Target, an ankyrin repeat domain-containing protein from Gammaproteobacteria (possibly one domain of it): MADRHPPPPGSPSAELIHACVEGSLFGALQALRQGANPNAWRLNEGPALHSALAWPRIVEALLQAGAHPQERNHWCERPLEKLAADYQLSDDADERSRLEQTALLLLRLGGNPHRGSPFWNTPSLKAAMPHVVATVEAEQRAVHLEHAWAARGSVSAKRARL
Starting binder, a 125-residue nanobody: QVQLVETGGGLVQTGGSLRLSCKASGRTSSIDLMGWFRQAPGKERDFVAKILWSSGSTTYADSVKGRFTISRDNASNMVYLLMNNLKPEDTAVYYCAARVLIPKTPGGLYAKNYWGQGTQVTVSS

Both chains are numbered straight along the sequences shown, so the binder numbers are not a standard antibody scheme. Every structure and every binding outcome below was computed, and none of it was measured in a lab.

The target site is mostly a loop surface rich in aromatics. Trp75, Phe119 and Trp120 form its greasy center, with His74, Cys76 and Pro118 close by. To one side sits a helical stretch with Leu89 and Glu95, plus Asp91 in a loop. Arg4 and Asn44 lie at another edge.

In the starting model, the binder's CDR1 placed Leu33 against Phe119 and Trp120. In CDR2, the Lys50 side chain hydrogen-bonded to the backbone of Pro118 and Phe119. CDR3 did much of the rest: Ala97, Arg99 and Asn113 touched the tryptophans, Leu101 and Leu109 met Leu89, and Lys104 paired with Glu95. The framework helped too, with Phe37, Phe47 and Trp115 on the aromatic patch and Glu44 in a salt bridge with Arg4.

Each mutant below was built on the running best at that point, beginning with this one.

## Leu33Tyr, Gly108Arg, Leu109Tyr

From what the model says, combining Leu33Tyr, Gly108Arg and Leu109Tyr likely diminishes binding. The starting design stayed the running best. Before the swaps, Leu33 in CDR1 covered target Phe119 and Trp120, while in CDR3 the backbones of Gly108 and Leu109 hydrogen-bonded to Asp91 and Leu89. The model couldn't place the mutant with confidence, so there were no new contacts to read. Two large side chains arriving where the CDR3 backbone ran close to the target may have crowded it, but the three swaps can't be separated.

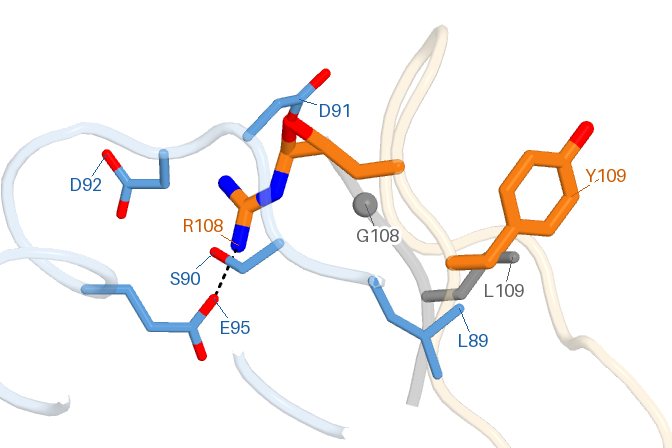
Close-up of Gly108Arg and Leu109Tyr near target residues Leu89, Ser90, Asp91, Asp92 and Glu95, with the old side chains gray, the new ones orange and the target's residues blue. Dashes in these pictures mark polar contacts in a single prediction; the text follows the consensus of the predictions, so the two can differ.

## Ala97Leu

Put simply, Ala97Leu was predicted to make this binder stick to the target far less tightly, so alanine stayed. Ala97 sits early in CDR3, and its small methyl group rested on target Trp75. This was a lone swap, so the predicted drop belongs to it. The leucine is just as greasy but bulkier, which suggests that space beside Trp75 was the problem rather than polarity. The model gave no dependable pose to confirm that.

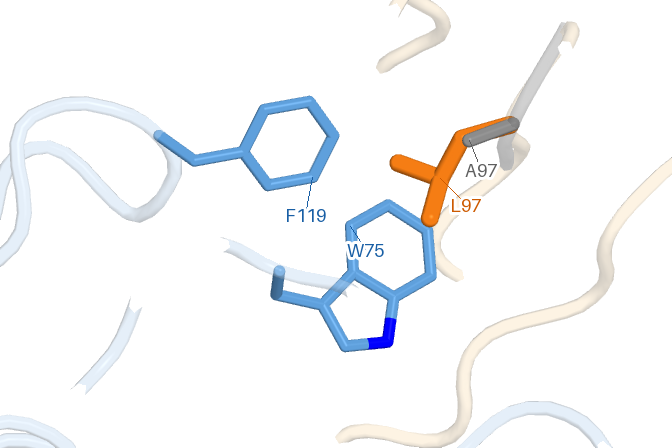
Close-up of Ala97Leu laid onto the earlier design's pose, with target residues Trp75 and Phe119.

## Leu101Val

Effect of Leu101Val on predicted target engagement: reduced relative to the running best, which again went unchanged. Leu101, in CDR3, had been lying against target Leu89. Valine keeps the greasy character but is shorter, so it may have filled the space beside Leu89 less well. The mutant's pose was too uncertain to show whether that contact was really lost.

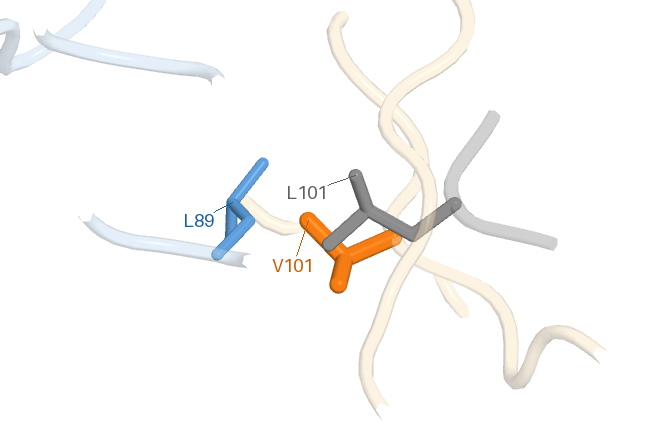
Close-up of Leu101Val near target residue Leu89.

## Leu101Val, Lys104Arg, Asn113Lys

Bottom line on Leu101Val, Lys104Arg and Asn113Lys together: improved predicted binding. All three CDR3 swaps carried forward. Val101 made no lasting contact with the target, whereas Leu101 had touched Leu89. Arg104 kept the salt bridge to target Glu95 that Lys104 had made, and added a hydrogen bond to Ser90. Lys113 still lay on Trp75 and Trp120, as Asn113 had, and gained a salt bridge with Glu77.

Since Leu101Val alone had looked worse, the gain probably came from its companions, plausibly through the added charge pairing with the target's acids. Lys104Arg and Asn113Lys were never tested apart, so neither gets sole credit.

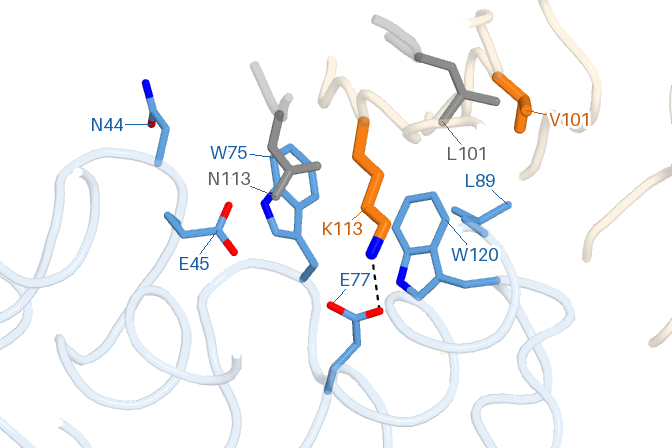
Close-up of Asn113Lys and Leu101Val, with target residues Asn44, Glu45, Trp75, Glu77, Leu89 and Trp120.

## Lys113Arg, Tyr114Asp

Lys113Arg with Tyr114Asp was evaluated for its effect on binding to the target, and the computed call is strongly unfavorable. The running best kept Lys113 and Tyr114. On paper the new contacts looked good: Arg113 held the Glu77 salt bridge, added one with Glu45 and stayed on both tryptophans. Asp114 hydrogen-bonded to Asn44, where Tyr114 had only grazed Trp75.

Against that, Arg113 came near the like-charged Lys82 of the target, which may have cost something. Contacts between binder Arg45 and target Arg72 and Cys76 also disappeared. Even so, the contact list doesn't really account for so large a predicted drop.

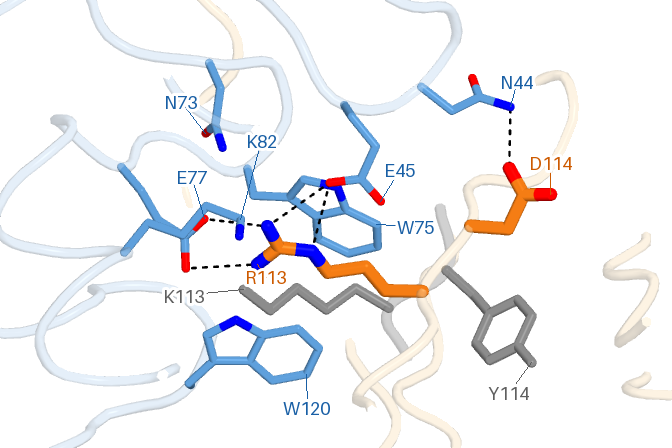
Close-up of Lys113Arg and Tyr114Asp, with target residues Asn44, Glu45, Asn73, Trp75, Glu77, Lys82 and Trp120.

## Gly35Leu, Pro106Arg, Leu109Val

Logged Gly35Leu, Pro106Arg and Leu109Val. Predicted affinity for the target: much worsened. None was kept. Gly35 in CDR1 had only brushed Phe119, and Pro106 in CDR3 had no lasting contact in the running best. Leu109 was the busy one, lying on target Leu89 and hydrogen-bonding to it backbone to backbone. With no trustworthy pose, the fate of those contacts is unknown. One possibility is that a leucine side chain had no room where glycine had been, but the three swaps came as a package.

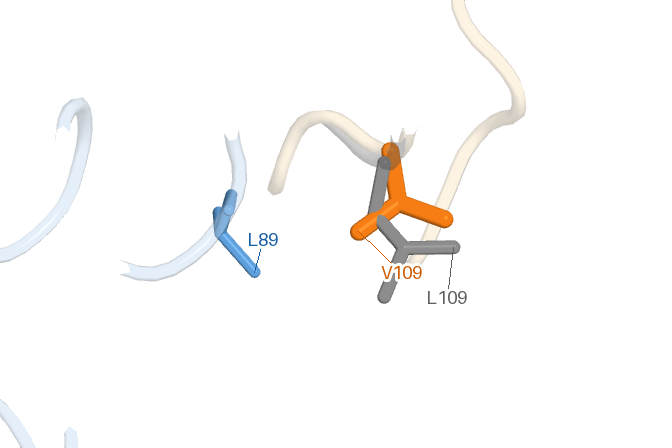
Close-up of Leu109Val laid onto the earlier design's pose, with target residue Leu89.

## Leu33Ile, Arg99Ile

From what the model says, Leu33Ile plus Arg99Ile likely enhances binding, and both swaps joined the running best. Ile33 in CDR1 covered Phe119 and Trp120 just as Leu33 had. The bigger change was in CDR3. Arg99 had rested on Trp120 and hydrogen-bonded to its backbone, while Ile99 gave up that bond and spread over both Phe119 and Trp120.

A greasy side chain may simply suit this aromatic patch better than a charged one. Elsewhere, binder Glu44 regained its salt bridge with target Arg4, and Arg45 lost its contacts with Arg72 and Cys76. The pair was tested together, so the split between them is unknown.

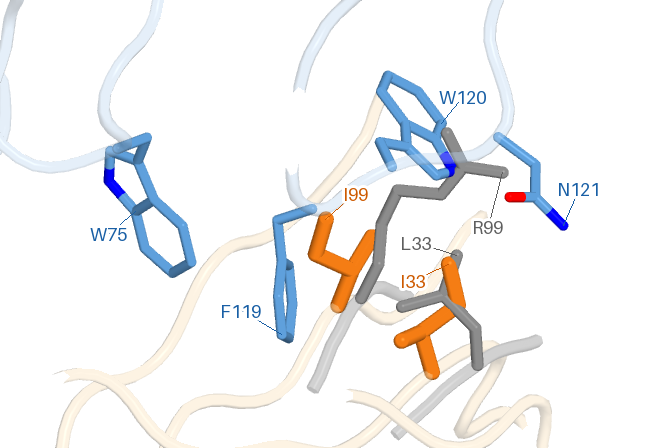
Close-up of Leu33Ile and Arg99Ile, with target residues Trp75, Phe119, Trp120 and Asn121.

## Ala98Met, Lys113Tyr

Put simply, Ala98Met and Lys113Tyr were predicted to make this binder stick to the target far less tightly. Lys113 and Ala98 both stayed. Ala98, in CDR3, had only light contact with Trp75 and Phe119. Lys113 lay on Trp75 and paired with Glu77. Tyrosine could still stack on a tryptophan, but it can't form that salt bridge, which may be part of the cost. The larger Met98 could equally be to blame, and the model offered no reliable pose to decide.

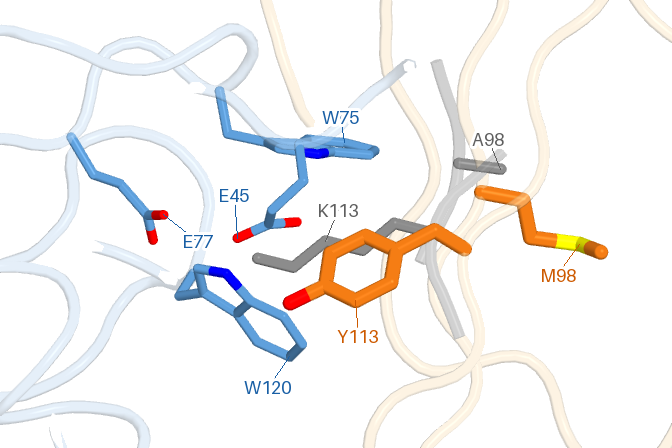
Close-up of Lys113Tyr and Ala98Met, with target residues Glu45, Trp75, Glu77 and Trp120.

## Gly35Trp, Lys113Met

Effect of Gly35Trp and Lys113Met on predicted target engagement: sharply reduced relative to the running best, which was left alone. Gly35 barely met Phe119, and Lys113 still had its Trp75 contact and Glu77 salt bridge. Methionine is long and flexible like lysine but carries no charge, so the pairing with Glu77 could not survive. Trp35, meanwhile, put the largest side chain where there had been none. Either could explain the predicted loss, and the mutant's pose was too unsure to choose between them.

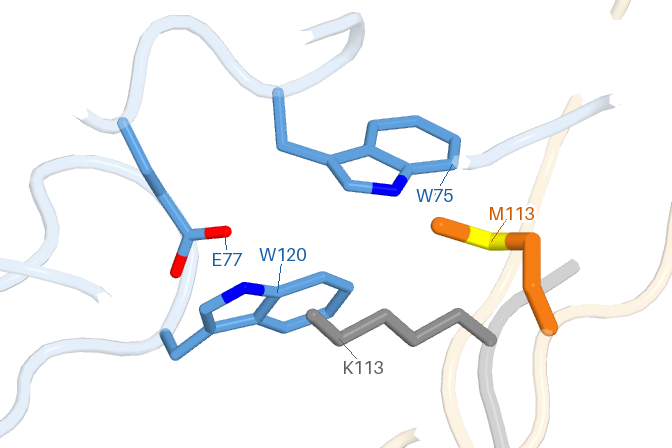
Close-up of Lys113Met, with target residues Trp75, Glu77 and Trp120.

## Asp32Leu, Leu109Phe

Bottom line on Asp32Leu with Leu109Phe: poorer predicted binding, and neither was carried forward. Asp32 in CDR1 had hydrogen-bonded to target Trp120, and Leu32 swapped that bond for greasy contact with the same residue. In CDR3, Phe109 lost the backbone hydrogen bond to Leu89 and was left with only a faint touch. The larger aromatic ring may have pushed that part of the loop away from Leu89, though the contribution of Asp32Leu wasn't isolated.

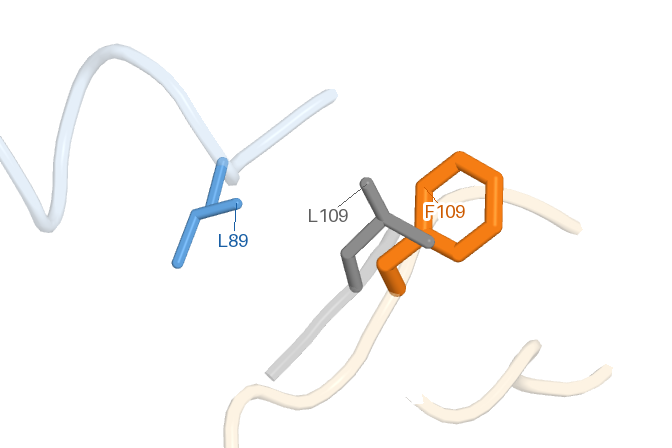
Close-up of Leu109Phe near target residue Leu89.

## Ile99Thr, Leu109Met, Tyr114Gly

Ile99Thr, Leu109Met and Tyr114Gly were evaluated together for their effect on binding to the target, and the computed call is strongly unfavorable. The running best held. Thr99 kept Trp120 but lost Phe119, as expected of a smaller, more polar side chain on a greasy patch. Met109 lost the backbone hydrogen bond to Leu89 and most of its contact there. Position 114 had only grazed Trp75 as tyrosine, and did the same as glycine. Framework Phe37 also came off Trp75. The losses fit the prediction, but can't be shared out among the swaps.

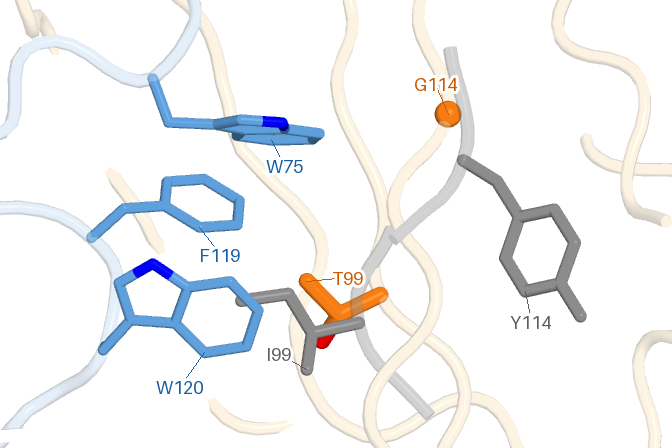
Close-up of Ile99Thr and Tyr114Gly, with target residues Trp75, Phe119 and Trp120.

## Lys50Trp, Ala97Val

Logged Lys50Trp and Ala97Val. Predicted affinity for the target: much worsened, so both original residues stayed. The Lys50 side chain in CDR2 had lain on Phe119 and hydrogen-bonded to the backbone of Pro118 and Phe119. Ala97 in CDR3 touched Trp75 and Phe119. Tryptophan lacks lysine's slim, charged chain, and valine is bulkier than alanine, so a poorer fit at either position is plausible. The model settled on no clear pose, and the swaps weren't separated.

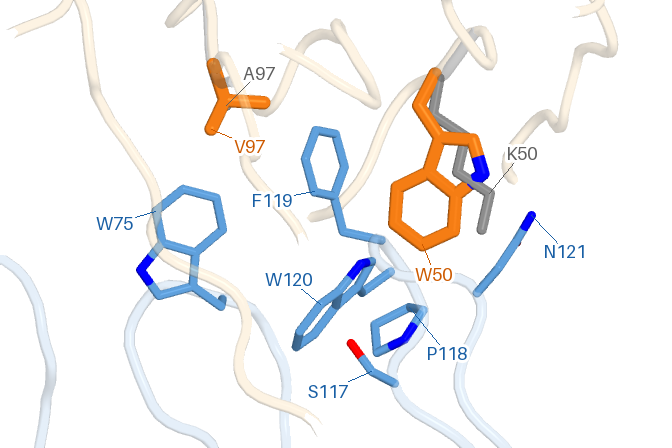
Close-up of Lys50Trp and Ala97Val laid onto the earlier design's pose, with target residues Trp75, Ser117, Pro118, Phe119, Trp120 and Asn121.

## Tyr110Leu

From what the model says, Tyr110Leu likely enhances binding, and Leu110 became part of the running best. As a lone swap, it owns the result. The odd part is that position 110, in CDR3, had no lasting contact with the target either before or after. The contacts therefore don't explain the gain. An indirect effect on the loop is possible, but nothing in the model demonstrates one.

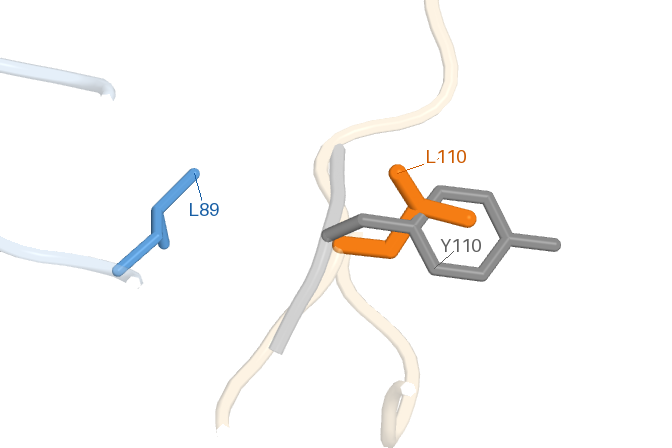
Close-up of Tyr110Leu near target residue Leu89.

## Ile99Trp, Gly107Ala, Leu109Gly

Put simply, Ile99Trp, Gly107Ala and Leu109Gly together were predicted to make this binder stick to the target far less tightly. None was adopted. Ile99 had covered Phe119 and Trp120, Gly107 had skimmed Asp91, and Leu109 had held Leu89 through both its side chain and its backbone. Glycine has no side chain to offer Leu89, so some greasy contact was probably lost there. Trp99 may also have been too big for its spot. The uncertain pose leaves both ideas open.

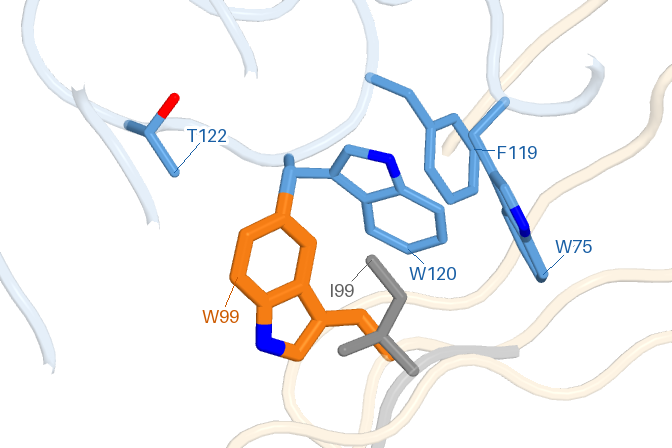
Close-up of Ile99Trp, with target residues Trp75, Phe119, Trp120 and Thr122.

## Asp32Lys, Ala97Thr

Effect of Asp32Lys and Ala97Thr on predicted target engagement: sharply reduced relative to the running best, which kept Asp32 and Ala97. Lys32 made no steady contact, so the CDR1 hydrogen bond to Trp120 was gone. Thr97 stayed on Trp75 but lost Phe119, and Lys50 in CDR2 lost a hydrogen bond to Asn121. Threonine is both larger and more polar than alanine, which may have disturbed the tight spot beside the aromatics. Asp32Lys could have contributed as well.

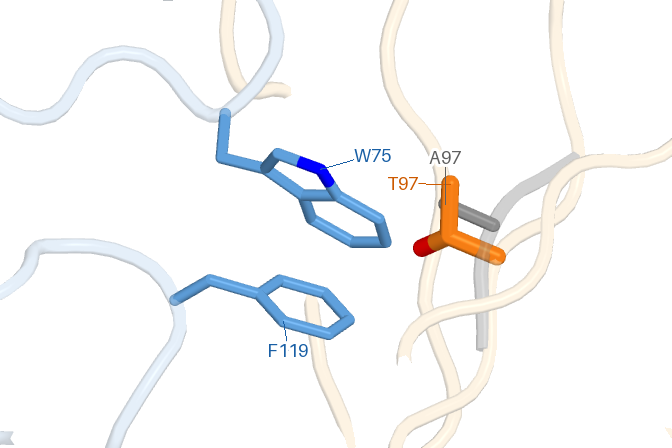
Close-up of Ala97Thr, with target residues Trp75 and Phe119.

## Lys50His, Ile99Phe

Bottom line on Lys50His plus Ile99Phe: much poorer predicted binding, with no change to the running best. Lys50 had been hydrogen-bonding to the backbone of Pro118 and Phe119 and to Asn121, while lying on Phe119. Histidine is shorter and may not have reached all of those partners. Phe99 was still greasy, but larger and flatter than the isoleucine that had covered Phe119 and Trp120. No firm pose emerged, so the two can't be told apart.

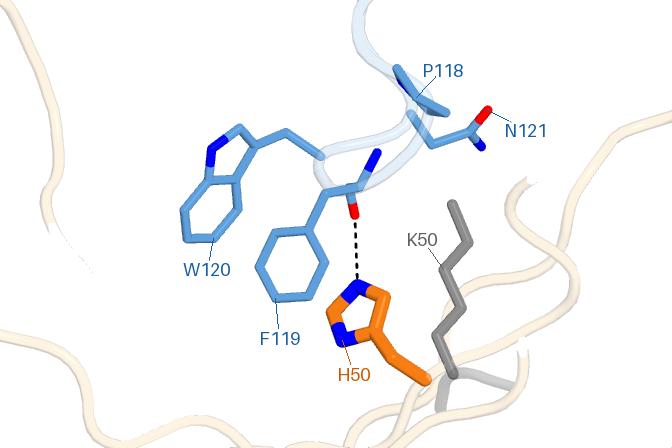
Close-up of Lys50His, with target residues Pro118, Phe119, Trp120 and Asn121.

## Ala97Asn, Leu109Ile

Ala97Asn with Leu109Ile was evaluated for its effect on binding to the target, and the computed call is strongly unfavorable. Ala97 and Leu109 stayed in the running best. Asparagine brought a bulkier, polar group to the place where Ala97 met Trp75 and Phe119, a poor match for greasy surroundings. Ile109 was a gentler change, with the same size and greasiness as leucine but a different shape. The pose was unresolved, so the blame stays shared.

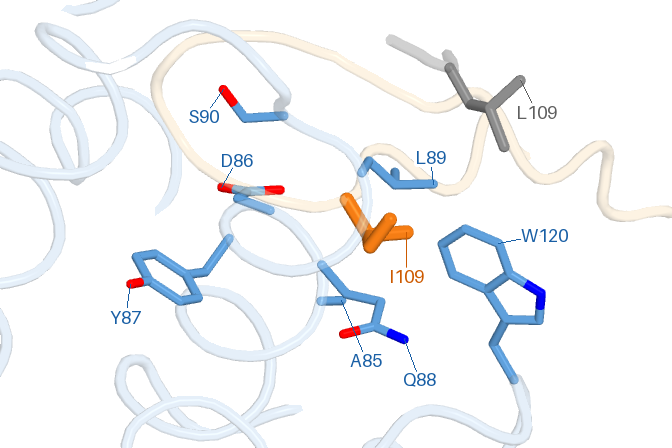
Close-up of Leu109Ile laid onto the earlier design's pose, with target residues Ala85, Asp86, Tyr87, Gln88, Leu89, Ser90 and Trp120.

## Ile33Tyr, Val100Ser

Logged Ile33Tyr and Val100Ser. Predicted affinity for the target: improved, and both swaps were kept. Tyr33 in CDR1 still covered Phe119 and Trp120, and it added contact with Asn121 plus hydrogen bonds to that residue's side chain and backbone. Tyrosine can offer an aromatic ring and a polar hydroxyl at once, which probably suits this mixed corner. Position 100 in CDR3 had no lasting contact before or after.

There were costs: Asp32 lost its bond to Trp120, Lys113 its salt bridge with Glu77, and Lys50 its bond to the Pro118 backbone. Framework Phe47 gained Pro118, and Ile99 gained Trp75. Tyr33 has the visible contacts, but Val100Ser wasn't tested apart from it.

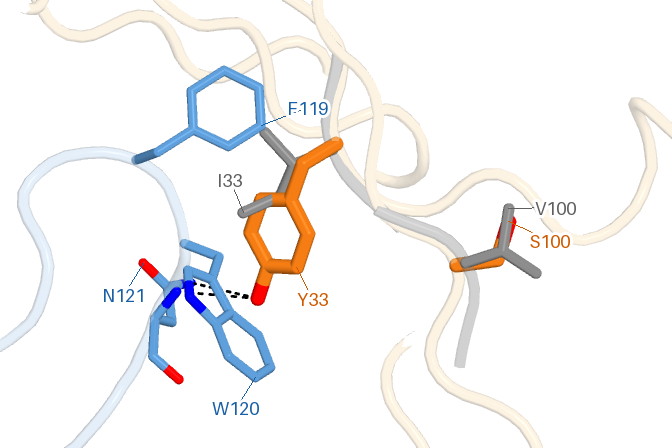
Close-up of Ile33Tyr and Val100Ser, with target residues Phe119, Trp120 and Asn121.

## What this target wants

This last mutant was the overall best, predicted to bind far better than the start. It carries Leu33Tyr, Arg99Ile, Val100Ser, Leu101Val, Lys104Arg, Tyr110Leu and Asn113Lys.

Final design: QVQLVETGGGLVQTGGSLRLSCKASGRTSSIDYMGWFRQAPGKERDFVAKILWSSGSTTYADSVKGRFTISRDNASNMVYLLMNNLKPEDTAVYYCAAISVIPRTPGGLLAKKYWGQGTQVTVSS

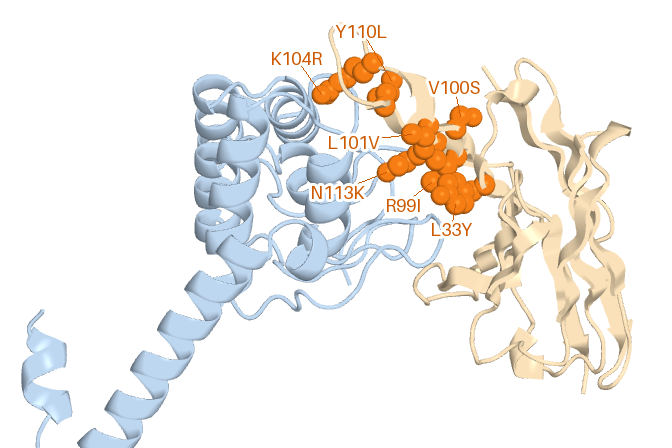
The whole final complex, with the target pale blue, the binder pale orange and the side chains that differ from the start shown as orange spheres.

The predictions favor a binder that covers Trp75, Phe119 and Trp120 with well-sized greasy groups. At position 99, isoleucine did that in the best designs, while threonine, tryptophan and phenylalanine all appeared in losing mutants, though always with partners. Position 97 wants to stay small: leucine failed in the model on its own, and valine, threonine and asparagine fared no better in combinations. At position 33, tyrosine looks good for reaching Asn121 as well as the aromatics. It also appeared in the first losing mutant, so its neighbors matter.

Lys50 is best left as a long, hydrogen-bonding lysine, since neither tryptophan nor histidine held up. Leu109 should probably stay too. Six replacements there all came in losing mutants, but none was tested alone. Gly35 and Gly108 also look like poor places to add bulk, with the same caveat.

Positive charge suits the acidic edge, where Arg104 pairs with Glu95. Lys113 was favored over arginine, tyrosine and methionine in the combinations tried, yet the final model lost its Glu77 salt bridge, so that bond isn't essential. Likewise, Asp32's bond to Trp120 proved dispensable in the final design. Tyr110Leu is a reminder that a swap can help in the model without touching the target.